# Substitutions in a minibinder against a Campylobacter XkdF-like protein

The target was a Campylobacter protein containing an XkdF-like putative serine protease domain, and the sequence used may cover just one domain. Its binding site combined several strands with neighboring loops.

Target sequence: MASKLENLEVSCISLVKSGANKKSIIYKSNSSANIQKEIKIAKSSDEGVIYAVVYSPDEIDTQGEFADANTIKKAAYGFMKSGFTKNVDKEHDFKSVDAFIAESWLIRKGDPLFPNEKEGSWAVGIKLESEELKAAVKSGEIAGISMAGLANK

Starting 72-residue minibinder: GKPSSMDVKVKDGKLIVILKDDKGNKTILEFDYDPKKDNDLLMGIQFIALMVKHRLITVDEAKKEIIKLKNQ

Predicted starting complex, target first:
Amino acid sequence: MASKLENLEVSCISLVKSGANKKSIIYKSNSSANIQKEIKIAKSSDEGVIYAVVYSPDEIDTQGEFADANTIKKAAYGFMKSGFTKNVDKEHDFKSVDAFIAESWLIRKGDPLFPNEKEGSWAVGIKLESEELKAAVKSGEIAGISMAGLANK
Amino acid sequence: GKPSSMDVKVKDGKLIVILKDDKGNKTILEFDYDPKKDNDLLMGIQFIALMVKHRLITVDEAKKEIIKLKNQ
Repeated sequence: MASKLENLEVSCISLVKSGANKKSIIYKSNSSANIQKEIKIAKSSDEGVIYAVVYSPDEIDTQGEFADANTIKKAAYGFMKSGFTKNVDKEHDFKSVDAFIAESWLIRKGDPLFPNEKEGSWAVGIKLESEELKAAVKSGEIAGISMAGLANK
Repeated sequence: GKPSSMDVKVKDGKLIVILKDDKGNKTILEFDYDPKKDNDLLMGIQFIALMVKHRLITVDEAKKEIIKLKNQ
């Protein structure tokens, strides 16, 4: 049974290995959930920027959860407004790595990076500041991103 | 009563956390902050602030979690 997320707030973007399932720290609540979602890195650039879709509207994720486009829009705006752009870790360990969110946008029809993604999907460009991270992405050791945050169900 | 809140800011080399409970009591936690080494602390404190905002934890619980995080 799929659960709709409300009031999603994302505080951290994590670089993850393919198939990684490390969880963030969760505190119990009747109305909130910690959200982790693995998303493949779709594209990279010579400048050391990787591009990925963080969340797509109305798609059931591996946790059996989904969010509508307005919820995703508010999460994307809130992430940038709250100044979380340096909150990039690896494997959800809450240890920041040398990277930051350089680009954040909502996909519209005909997006040149993601032409086949749903309108209202949240995409990011992550600038990698270390040669270790760049090599890990190039080798496939880091193959996706994940988000950590809270929502109501 | 006033709604509880947790505000986090970095100013003049300090990480400042302002906690206000629902009775108007105010607690200020202040830590030295070096952006080269203390970003993990800031990131964790910002997540704790989300937990307070979503009412998953109280201000008193947040204070305890911040102290645990600092002492790691």

All structures here were computed, and every statement about binding reflects a prediction about the interface, not a measurement.

The binder met the target mainly through its first helix, which held every substituted position except those described as loop residues. A script chose the substitutions and applied them to the parent sequence, meaning the best design up to that point.

## Gln46Asn

Binder Gln46, which rested against target Phe84 and hydrogen-bonded to target Asn87, was shortened to asparagine. The variant ranked worse, and its placement on the target was uncertain. With one methylene fewer, the amide may have fallen short of Asn87.

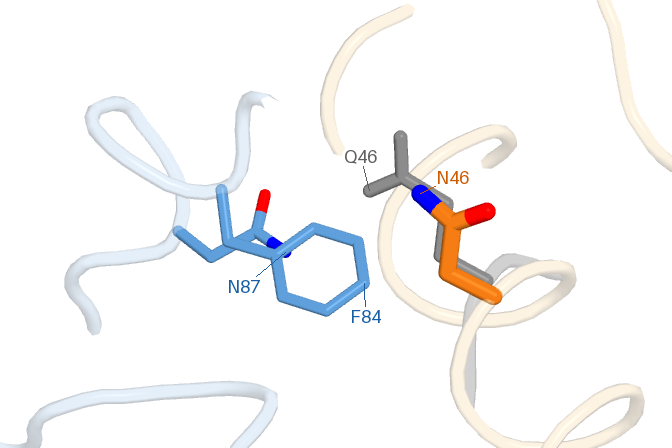
Gln46Asn is shown near target Phe84 and Asn87, with the old side chain gray, the new one orange and target residues blue. Here and below, any dashes link polar atoms that lie close in one sampled model; a bond that most other predictions lack is treated as absent in the text.

## Leu56Ala

In a binder loop, Leu56 touched target Ser29, Ser32 and Leu150. Trimming it to alanine improved the modelled interface greatly, and this became the parent sequence. Ala56 lay against target Tyr27, while binder Phe47 gained contact with target Ala148. Removing bulk probably let the loop and helix settle more comfortably.

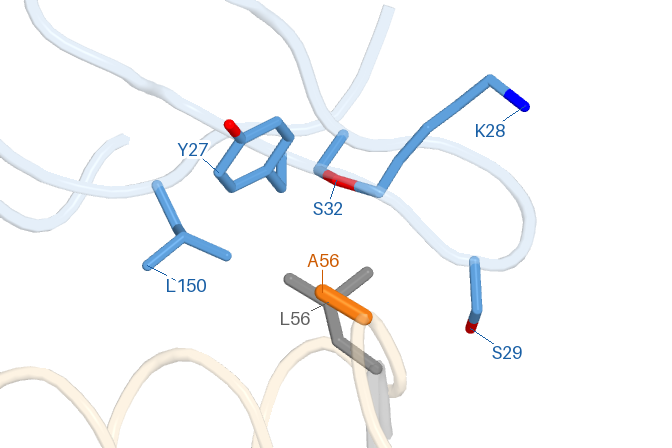
Leu56Ala is shown with target Tyr27, Ser29, Ser32 and Leu150.

## Leu50Ile

Isoleucine replaced binder Leu50, which sat on target strand residues Glu9, Ser11 and Leu150. The substitution was computed to be unfavorable. Ile50 kept those partners and added target Phe84, but binder His54 lost contact with target Ala151. Branching closer to the backbone may have shifted the helix.

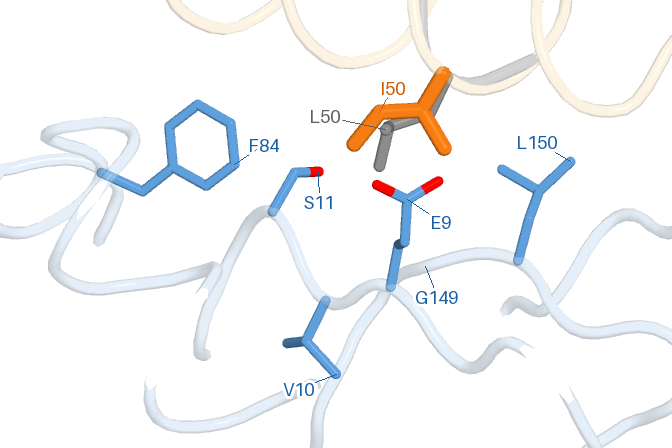
Leu50Ile appears among target Glu9, Ser11, Phe84 and Leu150.

## Leu50Tyr

The same binder leucine, lying over target Glu9, Ser11 and Leu150, became tyrosine. This variant was predicted to bind much more weakly. No reliable bound arrangement emerged, possibly because the rigid ring and its hydroxyl needed more room than the site offered.

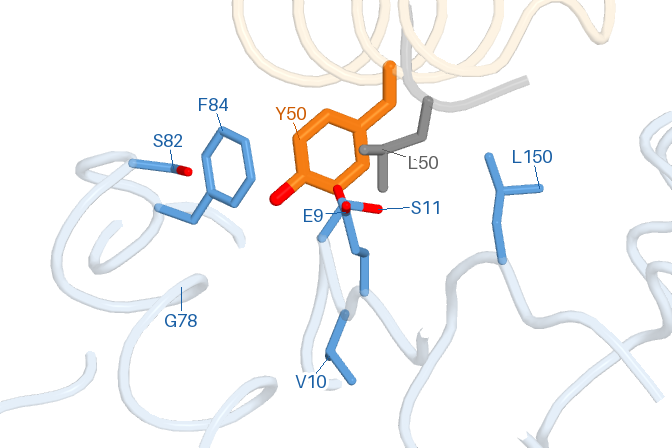
Leu50Tyr is drawn with target Glu9, Ser11, Ser82, Phe84 and Leu150.

## Leu50Val

Valine put a smaller side chain where binder Leu50 met target Glu9, Ser11 and Leu150. The modelled interface deteriorated. Val50 traded Ser11 for target Phe84, and binder Phe47 picked up target Tyr27. Like isoleucine, valine branches at the beta carbon, a shape that probably suited both the helix and this surface less well than leucine did.

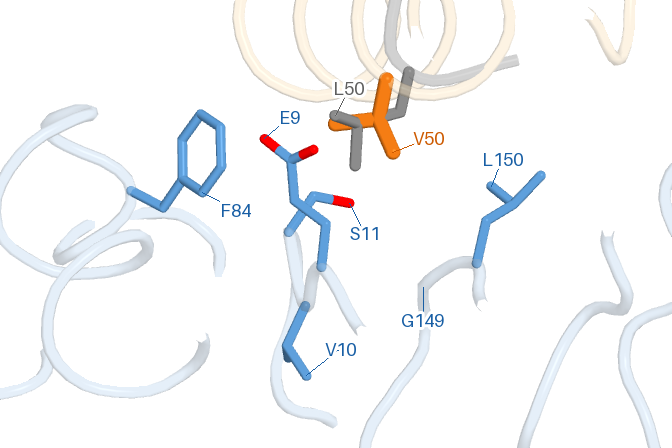
Leu50Val is shown beside target Glu9, Ser11, Phe84 and Leu150.

## His54Asn

Binder His54 touched target Asn7, Leu150 and Ala151 and hydrogen-bonded to Glu9. With asparagine in its place, the design ranked far worse. Asn54 preserved the hydrogen bond but none of the packing, suggesting that the ring's broad surface was the more valuable feature.

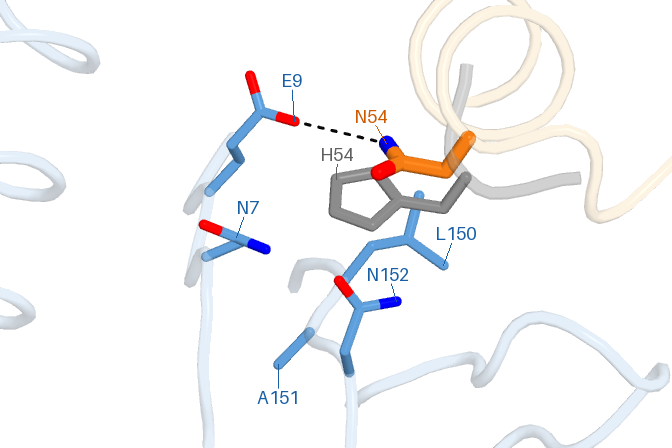
His54Asn appears with target Asn7, Glu9, Leu150 and Ala151.

## Phe47Leu

Binder Phe47, which spanned target Phe94, Ala148, Gly149 and Leu150, was changed to leucine. This was predicted to diminish binding. Leu47 retained only Phe94, and binder His54 parted from target Ala151. Leucine was apparently too short to bridge the target's loop and strand.

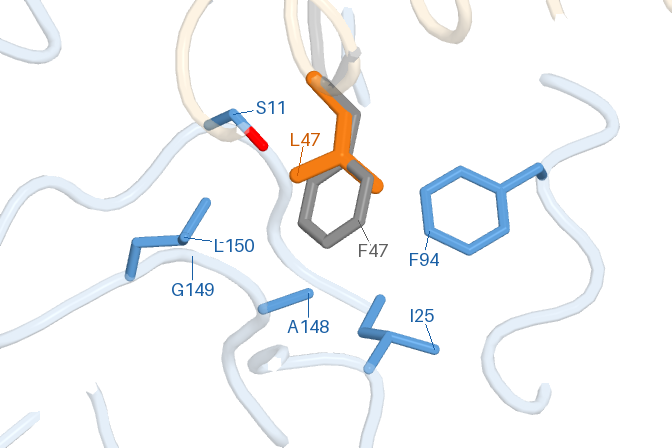
Phe47Leu is drawn among target Phe94, Ala148, Gly149 and Leu150.

## Asp40Ala

Alanine replaced binder Asp40, which leaned on target Lys95 and formed hydrogen bonds with Ser96, including its backbone. The modelled interface deteriorated sharply. Ala40 still touched Lys95, and binder Met43 gained target Asp89, but the bonds to Ser96 disappeared. They had probably anchored this end of the helix, which a methyl group could not do.

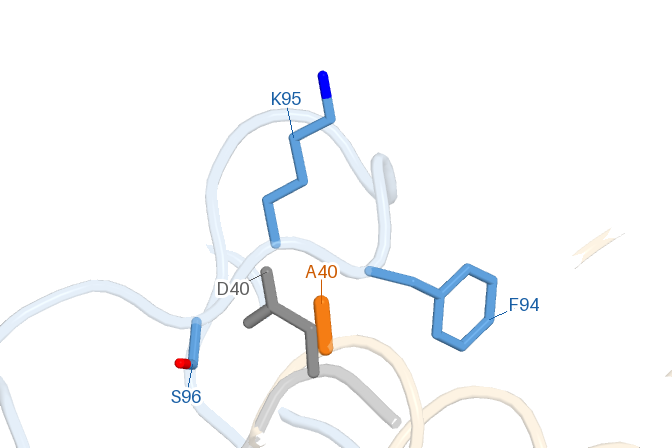
Asp40Ala is shown next to target Phe94, Lys95 and Ser96.

## Asn39Asp and Lys53Leu

Binder Asn39, which only grazed target Ser96, became aspartate, while binder Lys53, salt-bridged to target Glu9, became leucine. Together they were computed to be strongly unfavorable.

Asp39 remained marginal, and Leu53 found no lasting partner. Binder Asp40 exchanged its hydrogen bonds to Ser96 for one between backbones, and binder Gln46 lost target Phe84. Binder Leu41 and Met43 gained target Lys95 and Cys12, respectively. Either losing the salt bridge or placing a negative charge beside Asp40 could have hurt, but the effects were not separated.

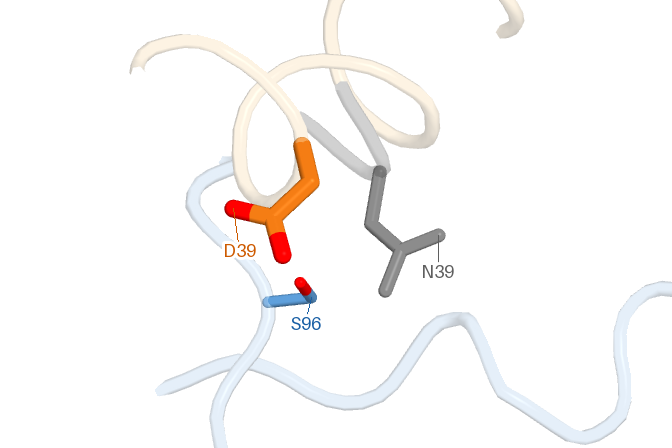
Asn39Asp is shown with target Ser96.

## Phe47Met and Arg55Asn

Methionine replaced binder Phe47 over target Phe94, Ala148, Gly149 and Leu150, and asparagine replaced binder loop residue Arg55, which skimmed target Ser29. The pair ranked worse. Met47 held Phe94 and Ala148 but missed the other two, while Asn55 stayed peripheral. Loss of the flat ring was a plausible cause, although the loop substitution may also have contributed.

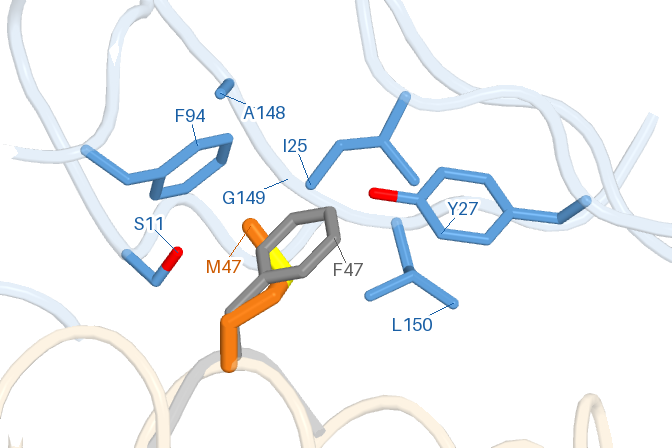
Phe47Met appears beside target Phe94, Ala148, Gly149 and Leu150.

## Leu50Phe

Binder Leu50, still against target Glu9, Ser11 and Leu150, was exchanged for phenylalanine. Much weaker binding was predicted. The ring added target Val10 and Phe84 but gave up Leu150. Since tyrosine had also fared badly, aromatic bulk seemed a poor match here, even when it reached new neighbors.

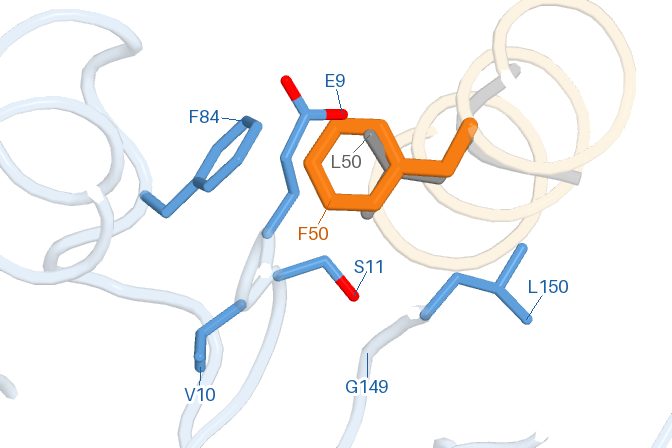
Leu50Phe is drawn with target Glu9, Val10, Ser11, Phe84 and Leu150.

## Asn39Gln

Binder Asn39, in only faint contact with target Ser96, was lengthened to glutamine. The substitution was predicted to boost binding and joined Leu56Ala in the parent sequence. Gln39 nestled against target Lys86 and Ser96 and hydrogen-bonded to Asn87 and the Lys86 backbone. The extra methylene likely brought the amide within reach of these partners.

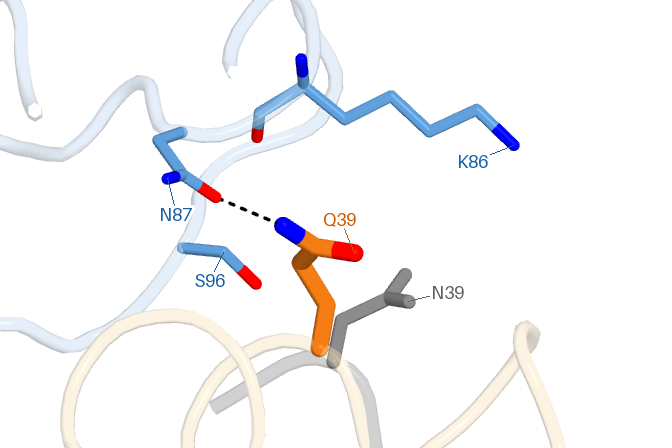
Asn39Gln is shown among target Lys86, Asn87 and Ser96.

## Asp40Ser and His54Phe

Serine replaced binder Asp40, which touched target Lys95 and hydrogen-bonded to Ser96. Phenylalanine replaced binder His54, which in this parent touched target Asn7 and Leu150 and hydrogen-bonded to Glu9 and, through its own backbone, Ser32. The variant was predicted to bind more tightly, so both substitutions entered the parent sequence.

Ser40 lost Lys95 but maintained the bonds to Ser96. Phe54 gave up the hydrogen bonds and lay across target Asn7, Glu9, Leu150, Ala151 and Asn152. A hydroxyl apparently sufficed at one position and a nonpolar ring suited the other, though neither substitution could be credited alone.

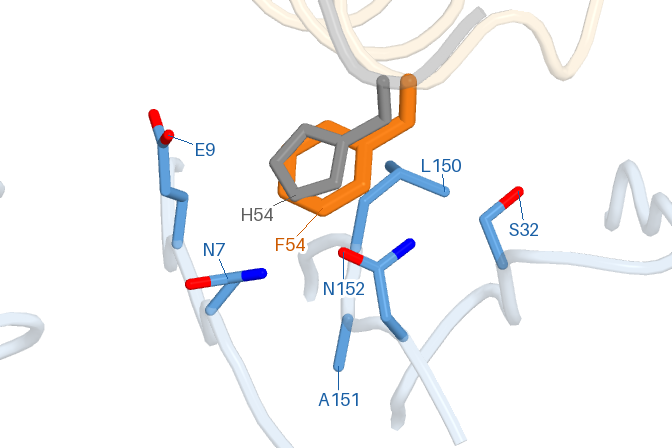
His54Phe appears with target Asn7, Glu9, Leu150, Ala151 and Asn152.

## Ser40Arg and Ile57Leu

Binder Ser40, hydrogen-bonded to target Ser96, became arginine, and binder loop residue Ile57, which brushed target Tyr27, became leucine. The design ranked far worse and could not be placed reliably, leaving no contacts to explain the result. Arginine may have been too long for the close approach to Ser96, but Leu57 could have shared the blame.

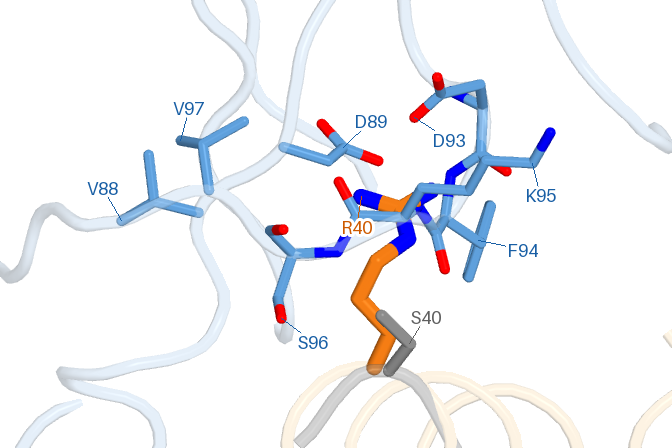
Ser40Arg is shown near target Asp89, Phe94, Lys95 and Ser96, with the variant overlaid on its parent's pose.

## Gln46Gly and Phe54His

Glycine replaced binder Gln46, the partner of target Phe84 and Asn87. Binder Phe54, covering target Asn7, Glu9 and Leu150 through Asn152, reverted to histidine. The combination was computed to be highly unfavorable.

Gly46 scarcely reached target Ser11 and Phe84. His54 hydrogen-bonded to Glu9 and, through its backbone, target Ser29, but lost Ala151 and Asn152. Binder Met43 swapped target Lys95 for Val88. The missing amide, glycine's tendency to loosen helices and the reduced ring packing may all have contributed.

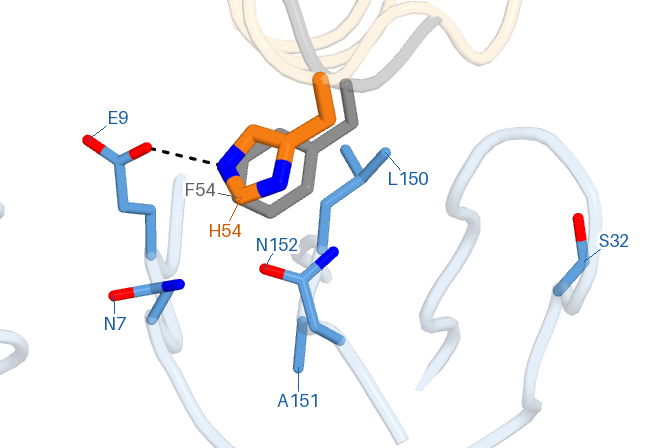
Phe54His is drawn beside target Asn7, Glu9, Leu150, Ala151 and Asn152.

## Met43Pro

Binder Met43, tucked among target Cys12, Asn87, Phe94, Lys95 and Ser96, was changed to proline. Predicted binding diminished greatly, and no dependable complex emerged. Proline lacks methionine's reach and cannot donate a backbone hydrogen bond, so it probably both removed packing and disturbed the helix.

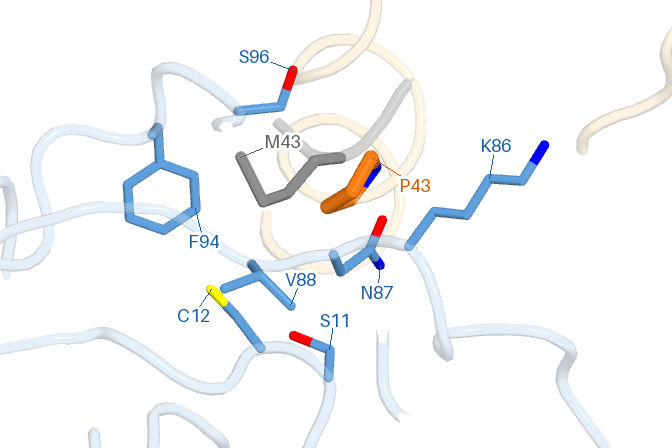
Met43Pro is shown near target Cys12, Asn87, Phe94 and Ser96, with the variant superimposed on its parent's pose.

## What this target wants from a binder

The best design carried Asn39Gln, Asp40Ser, His54Phe and Leu56Ala. It ranked far better than the start, and its interface was predicted with confidence.

Final sequence: GKPSSMDVKVKDGKLIVILKDDKGNKTILEFDYDPKKDQSLLMGIQFIALMVKFRAITVDEAKKEIIKLKNQ

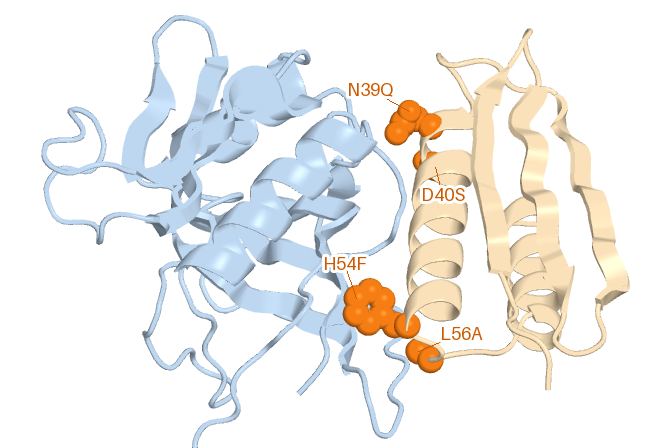
The final complex is shown with the target pale blue, the binder pale orange and side chains that differ from the start as orange spheres.

The predictions favored a helix with a polar anchor at one end and closely fitted nonpolar side chains along its face. At the anchor, binder Gln39 had the length to reach target Lys86 and Asn87, while position 40 called for a short side chain able to hydrogen-bond to target Ser96. Binder Gln46 supplied another long amide for Asn87.

Along the face, the models preferred binder Phe47 bridging target Phe94 and the Ala148 to Leu150 strand, leucine at 50, and a ring at 54, with Phe54 ranking best alongside Ser40. A small alanine was favored at loop position 56. The best design also kept binder Met43 among the target loops, binder Met51 against target Tyr27 and Leu150, and binder Lys53 salt-bridged to target Glu9, although alternatives at these positions were explored little or not at all.

The predictions argued against aromatic or beta-branched residues at binder position 50, alanine at 40, shorter side chains at 46, removing the rings at 47 or 54, and proline at 43. Arg40, Asp39 and Leu53 also warranted caution, though each appeared only in an unfavorable pair.